Mutating a nanobody against a YkuI C-terminal domain-containing protein

The target was the YkuI C-terminal domain-containing protein of Halalkalibacter wakoensis.

Target sequence: MESQFTLTNELTTQLKQTMKTISPDDTFDEMIRKVATDCDRYAFRIYVCDAEGFQQSSNAEKSQDNKWVLIEEGRFKNWSWRPYFLENIVRMNIEKRGFLSDLYTDIERDERIRTYSYPITDNLFLFLDIPYNYLFEQEGLL

Starting nanobody, numbered sequentially along the chain: DVQLVESGGGLVQPGGSLRLSCAASESIFRSPFMAWYRQGPGEQRELVAVILRSGSTYYADSVKGRFTISRDNAKNMVYLLMSNLRPEDTAVYYCNRLGQDPWGQGTQVTVSS

Structure prediction before any mutation:
Amino acid sequence: MESQFTLTNELTTQLKQTMKTISPDDTFDEMIRKVATDCDRYAFRIYVCDAEGFQQSSNAEKSQDNKWVLIEEGRFKNWSWRPYFLENIVRMNIEKRGFLSDLYTDIERDERIRTYSYPITDNLFLFLDIPYNYLFEQEGLL
Amino acid sequence: DVQLVESGGGLVQPGGSLRLSCAASESIFRSPFMAWYRQGPGEQRELVAVILRSGSTYYADSVKGRFTISRDNAKNMVYLLMSNLRPEDTAVYYCNRLGQDPWGQGTQVTVSS
């Protein structure tokens, strides 16, 4: 609980700084590469969606070798079915801040994950998928 | 054709109630959510309430417990039932997807003694 609060604050701080490096001329794929660099320790999958859940970027995904790759297959998929997705979009529109989800099962990985959502604009949102074991590793239980 | 038509506004006394209605074109109504916004004199437009296609609802703190958003998917209608109205609820009320063009003309609600 405190660890989730700390993670939320760290992600918010980092993303505020990262957004300052984003040019209006950057494509969404260029944006998520910069986010992947800055959020490497937190996330394994990064993408941008509109408010209706349509993905506007590729997926930036961390491979087993800890390298980030762009996977275009995810572009134009709709993510509105995911747990917490629509709720967090609504919350971001009301509160104008990022939100970290509770743990849920990622169907593609068959694993428990959290998703941190961050408002880029009123209609564009950044999503960072965070592995279950992140908080476990940070608490030194390895 | 994309269209949003708000109605049901009017002049009410503090503590009164009003029910706003919104007719939306089918294309707008297919959005995962519909919302009510309001804009008071000299203020920015603010989000008041959201309803998902599933029926789940969300409210700004300023209206929680007093306003109820609902929808009729068969008729492509969204409603806002406003109870215990206060002078600060005076505004033009708009329905929309989530802040996306186009906007309707809105409906005026005035709460005054």

Every structure and effect on binding described here was computed, and none was measured.

The first step made Ser31Asp in the binder's CDR1 and Leu98Arg in CDR3. Ser31 had grazed target Glu52, and Leu98 had packed against target Asn93. The pair was predicted to underperform the starting design by a wide margin and was dropped. No reliable pose emerged. An acid near Glu52 and a long cation in place of a packing leucine were both plausible liabilities, but their effects could not be separated.

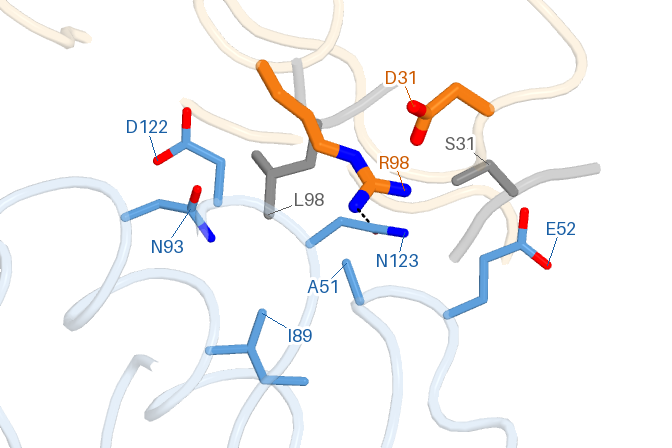
Leu98Arg and Ser31Asp near target Glu52 and Asn93, with old side chains gray, new ones orange and target residues blue. In every panel, a dashed line is a polar contact in that particular model; the text counts only contacts that most of the models share.

Step two combined Ser31Gly with Tyr58Asn in CDR2, where the tyrosine had rested on target Glu87 and Val90. This variant was modelled as binding far less tightly, and its placement was uncertain. Small, polar asparagine may have covered Val90 poorly, though the glycine could also have contributed.

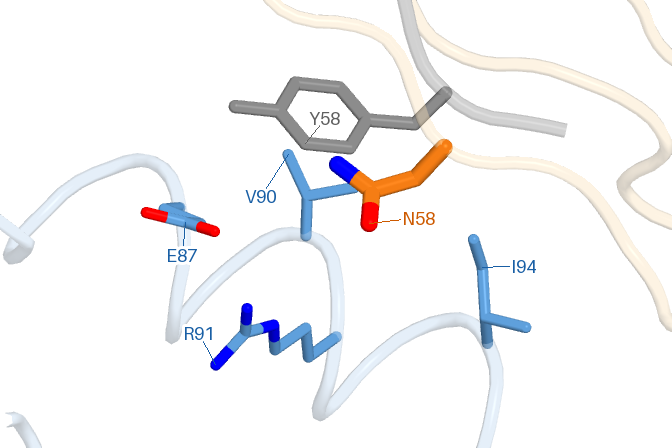
Tyr58Asn with target Glu87, Val90, Arg91 and Ile94.

Step three made Arg97Met and Gln100Lys in CDR3. Both original residues had brushed target Glu52, and Gln100 had also brushed Ala51 and Asn123. The mutations were expected to raise affinity, and both entered the working design. Lys100 formed a salt bridge with Glu52, while Met97 made no lasting target contact. The new charge pair was a likely benefit, although neither mutation was tested alone.

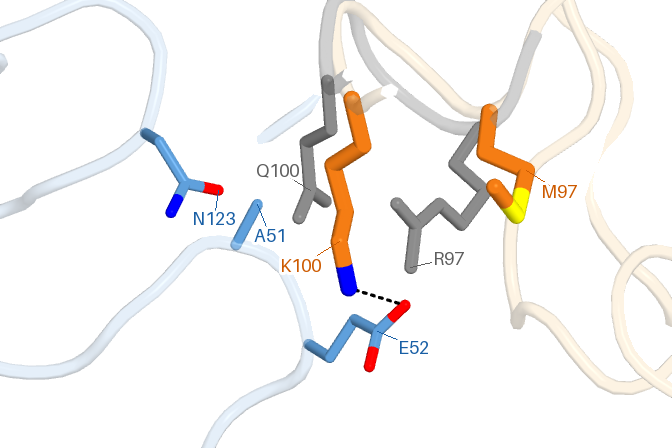
Gln100Lys and Arg97Met with target Ala51, Glu52 and Asn123.

Step four brought together Pro32Ile, Tyr58Leu and Asp101Glu. Pro32 had packed on target Glu52 and Leu86, Tyr58 had lain on Glu87 and Val90, and Asp101 had had no steady contact. The set fell far behind the working design in the prediction and was discarded. The binder shifted: Ile32 met target Asn123, Leu58 covered Leu86, Glu87 and Val90, and Glu101 stayed clear. Binder Phe33 traded target Ala51 and Leu86 for Asn93, which binder Leu47 lost. New contacts, including a backbone hydrogen bond between binder Ser54 and target Glu52, apparently did not compensate.

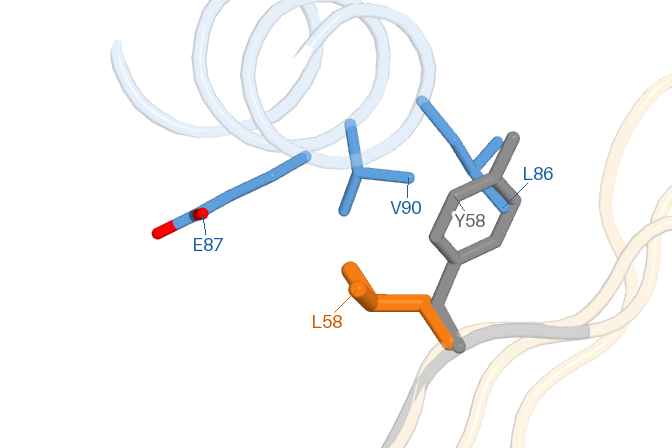
Tyr58Leu with target Leu86, Glu87 and Val90, the old binder laid onto the new pose.

Step five tested Tyr58Leu alone, removing the ring that lay on target Glu87 and Val90. Predicted binding was much weaker, so the tyrosine stayed. Leu58 kept both contacts and added target Arg91, while binder Leu52 gained packing on target Leu86. These contacts did not explain the loss.

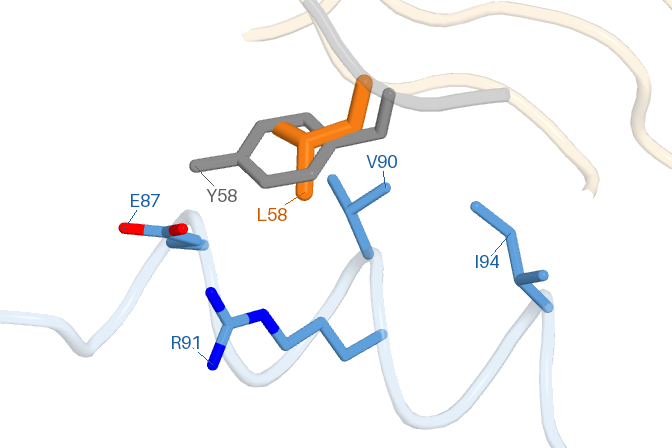
Tyr58Leu with target Glu87, Val90, Arg91 and Ile94.

Step six introduced Ser31Ile, Pro32Ile and Gly99Asn. Ser31 had been at the edge of target Glu52, Pro32 had packed on Glu52 and Leu86, and Gly99 had had no regular partner. The trio was expected to raise affinity and joined the working design. Ile31 made no steady contact, Ile32 retained the proline's partners, and Asn99 lightly touched target Asp122 and Asn123. Isoleucine may have fitted Leu86 better, or asparagine may have suited the polar loop, but no single mutation could be credited.

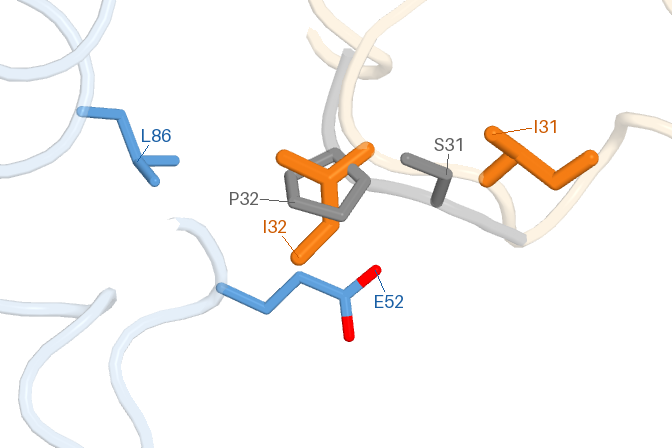
Pro32Ile and Ser31Ile with target Glu52 and Leu86.

Step seven made Ser56Arg at a CDR2 position with no consistent target contact. In the prediction it roughly matched the working design, and it was not adopted. Arg56 only skimmed target Glu87. Opposite charges that meet loosely, with water competing for both, probably contribute little.

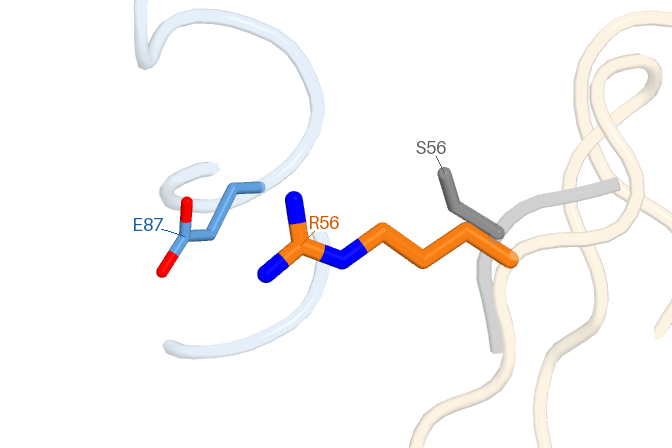
Ser56Arg with target Glu87.

Step eight made Asn99Tyr, replacing the amide that had brushed target Asp122 and Asn123. The variant was computed to bind far less tightly and was set aside. Tyr99 packed on target Ala51 and Asn123, so closer contact did not bring a better result. The bulky ring may have suited this polar edge less well than asparagine.

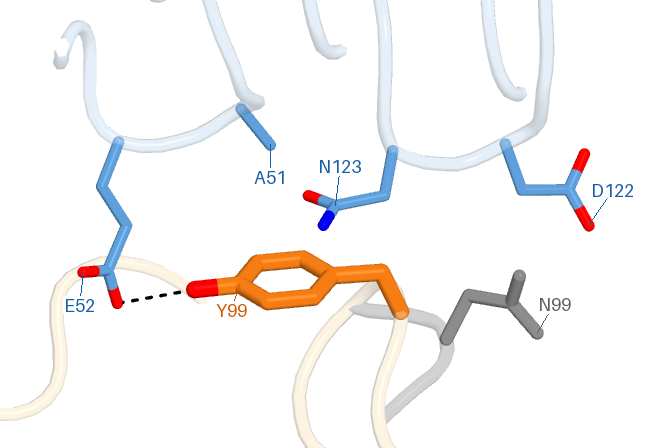
Asn99Tyr with target Ala51, Glu52, Asp122 and Asn123.

Step nine made Phe33Pro in CDR1. The phenylalanine had packed on target Ala51, Leu86, Ile89 and Val90. The mutation was expected to lower affinity sharply, and the model found no convincing pose. Proline probably could not span this nonpolar patch, and it would also have constrained the backbone.

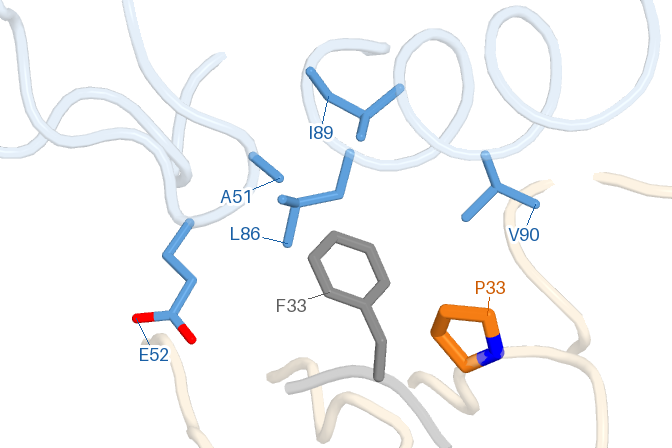
Phe33Pro with target Ala51, Glu52, Leu86, Ile89 and Val90.

Step ten paired Ile32Asp with Phe33Leu. Ile32 had lain against target Glu52 and Leu86, next to Phe33 on its nonpolar patch. The pair was predicted to perform far worse than the working design, with no dependable placement. Aspartate would have put a negative charge beside Glu52, and leucine offered less surface than the ring. Either could have been responsible.

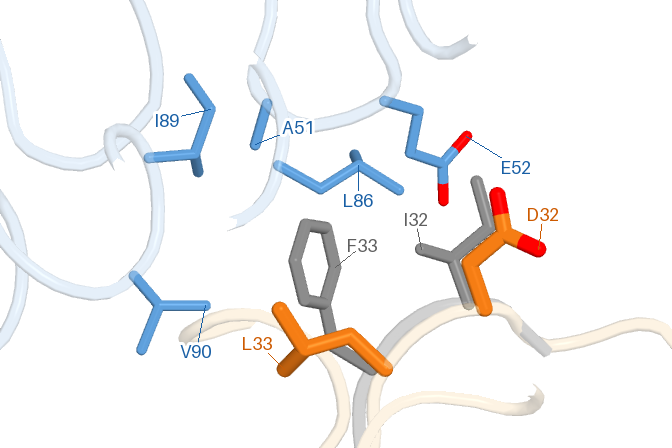
Phe33Leu and Ile32Asp laid onto the earlier pose, with target Ala51, Glu52, Leu86, Ile89 and Val90.

Step eleven made Leu98Ile, exchanging the residue that packed on target Asn93 for its isomer. Modelled binding weakened greatly, and leucine was retained. Ile98 only grazed target Ala51, Asn93 and Asn123, and binder Phe33 lost its packing on Ala51. Branching closer to the backbone seemed to spoil the fit, even with size and hydrophobicity preserved.

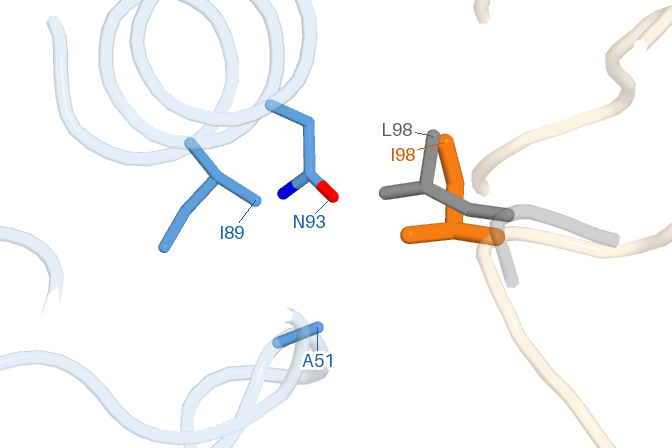
Leu98Ile with target Ala51, Ile89 and Asn93.

Step twelve combined Tyr58Leu with Asn99Ser. Tyr58 had covered target Glu87 and Val90, and Asn99 had just reached Asp122 and Asn123. The mutations were expected to reduce affinity greatly and were not kept. No trustworthy pose remained to show why, though the shorter serine may have fallen short of the target loop.

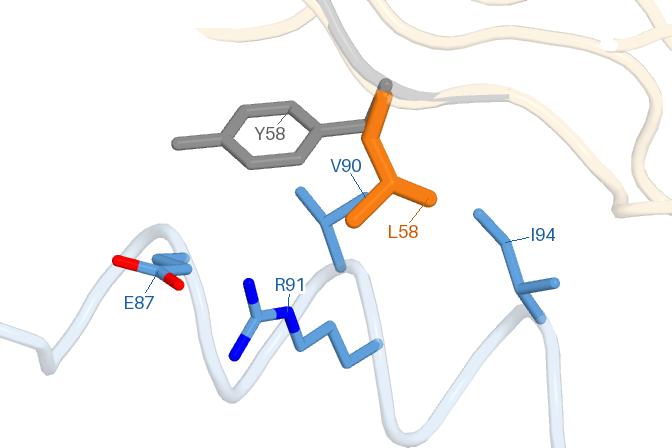
Tyr58Leu laid onto the earlier pose, with target Glu87, Val90, Arg91 and Ile94.

Step thirteen made Val50Ile and Tyr58Arg in CDR2. Both original residues had packed on target Val90, and Tyr58 also on Glu87. The set trailed the working design by a large predicted margin and could not be placed with confidence. Isoleucine may have crowded Val90, or arginine may have been repelled by nearby target Arg91 despite the chance to pair with Glu87.

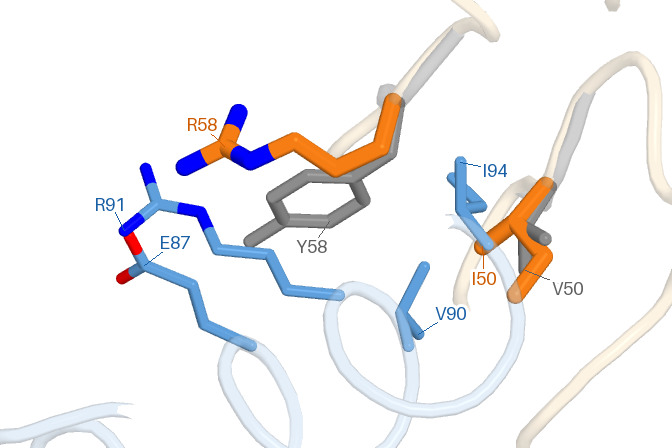
Tyr58Arg and Val50Ile laid onto the earlier pose, with target Glu87, Val90, Arg91 and Ile94.

Step fourteen introduced Ile32Glu, Tyr58Phe and Tyr59Asp. Ile32 had packed on target Glu52 and Leu86, Tyr58 had packed on Glu87 and Val90, and Tyr59 had grazed Ile94. The variant was predicted to bind much less tightly and had no well-defined pose. An acid facing Glu52 was again a suspect, but the accompanying mutations prevented a firm conclusion.

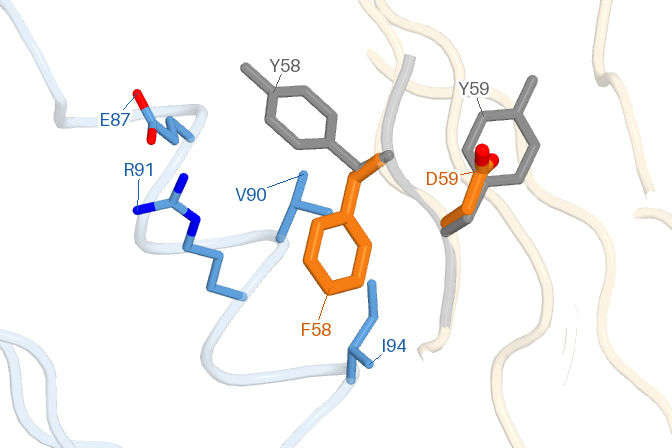
Tyr58Phe and Tyr59Asp laid onto the earlier pose, with target Glu87, Val90, Arg91 and Ile94.

Step fifteen tested Phe33Leu by itself, at the position that contacted target Ala51, Leu86, Ile89 and Val90. It was expected to lower affinity severely, and again no reliable pose was found. This mutation alone could therefore have accounted for step ten. Hydrophobicity was apparently not enough here, and the patch seemed to need the ring's broad, flat surface.

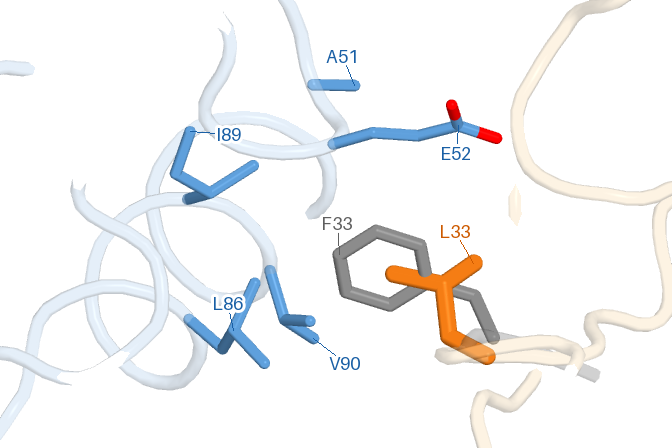
Phe33Leu with target Ala51, Glu52, Leu86, Ile89 and Val90.

Step sixteen made Phe29Ser along with two reversions, Ile32Pro and Met97Arg. Of the outgoing residues, only Ile32 had steadily touched the target, at Glu52 and Leu86. The set was predicted to underperform the working design by a long way and was dropped. Ser29 stayed clear, Pro32 kept only Leu86, and Arg97 formed a salt bridge with target Glu52. Binder Leu52 gained packing on target Leu86 and Glu87. Poorer packing at position 32, or a CDR1 unsettled by losing Phe29, may have outweighed these additions.

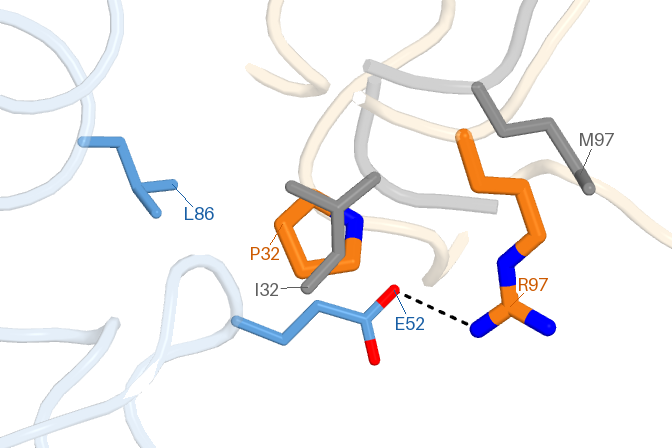
Ile32Pro and Met97Arg with target Glu52 and Leu86.

Step seventeen returned to Tyr58Leu alone, with the tyrosine still resting on target Glu87 and Val90. This variant was predicted to bind more tightly and became the working design. Leu58 packed on target Glu87, Val90 and Arg91, and binder Leu52 gained packing on Leu86 and Glu87. The contacts resembled those of step five and did not explain the reversal, but the binder now carried Ile31, Ile32 and Asn99. Step twelve had differed from this variant only by having Ser99, which suggested that Asn99 mattered for accommodating the leucine.

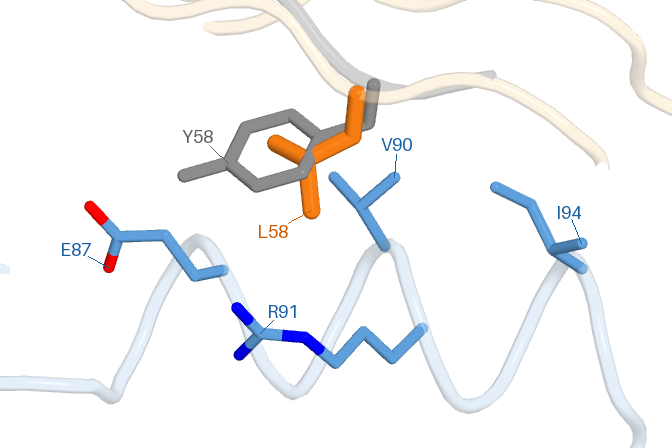
Tyr58Leu with target Glu87, Val90, Arg91 and Ile94.

That variant was the best design overall. It carried Ser31Ile, Pro32Ile, Tyr58Leu, Arg97Met, Gly99Asn and Gln100Lys, had a confidently modelled interface, and was predicted to bind far better than the starting nanobody.

Final sequence: DVQLVESGGGLVQPGGSLRLSCAASESIFRIIFMAWYRQGPGEQRELVAVILRSGSTLYADSVKGRFTISRDNAKNMVYLLMSNLRPEDTAVYYCNMLNKDPWGQGTQVTVSS

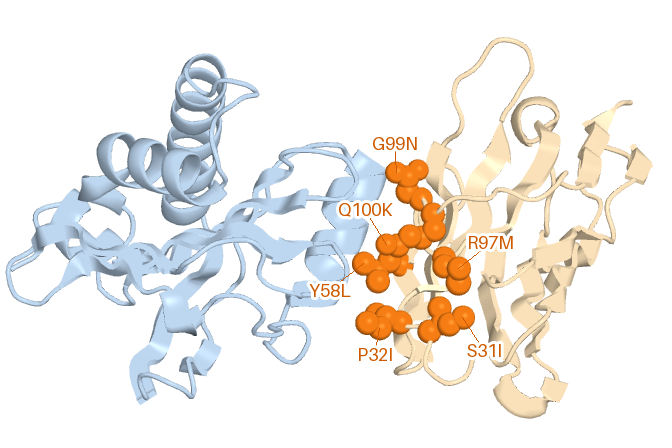
The whole final complex, with the target pale blue, the binder pale orange and side chains that differ from the start as orange spheres.

The predictions favored a binder that covered the target's helical Leu86, Ile89, Val90 and Ile94 with well-fitted nonpolar side chains. Binder position 33 called for phenylalanine, flanked by Ile32 against target Glu52 and Leu86. Binder Leu47 covered target Asn93 and Ile94, Val50 met Val90, and Leu52 lay on Leu86 and Glu87. Position 58 took tyrosine or leucine over Glu87 and Val90, with leucine favored only once Ile31, Ile32 and Asn99 were present.

In CDR3, the predictions preferred leucine to isoleucine at 98 and asparagine to tyrosine or serine at 99. They also favored Met97 together with Lys100, although the lysine's salt bridge to target Glu52 was not among the final model's main contacts. They argued against shrinking Phe33 and, less firmly because these mutations never came alone, against acids at binder positions 31 and 32 or asparagine or arginine at 58. An added contact or salt bridge was not enough to earn a better prediction unless it suited the rest of the binder.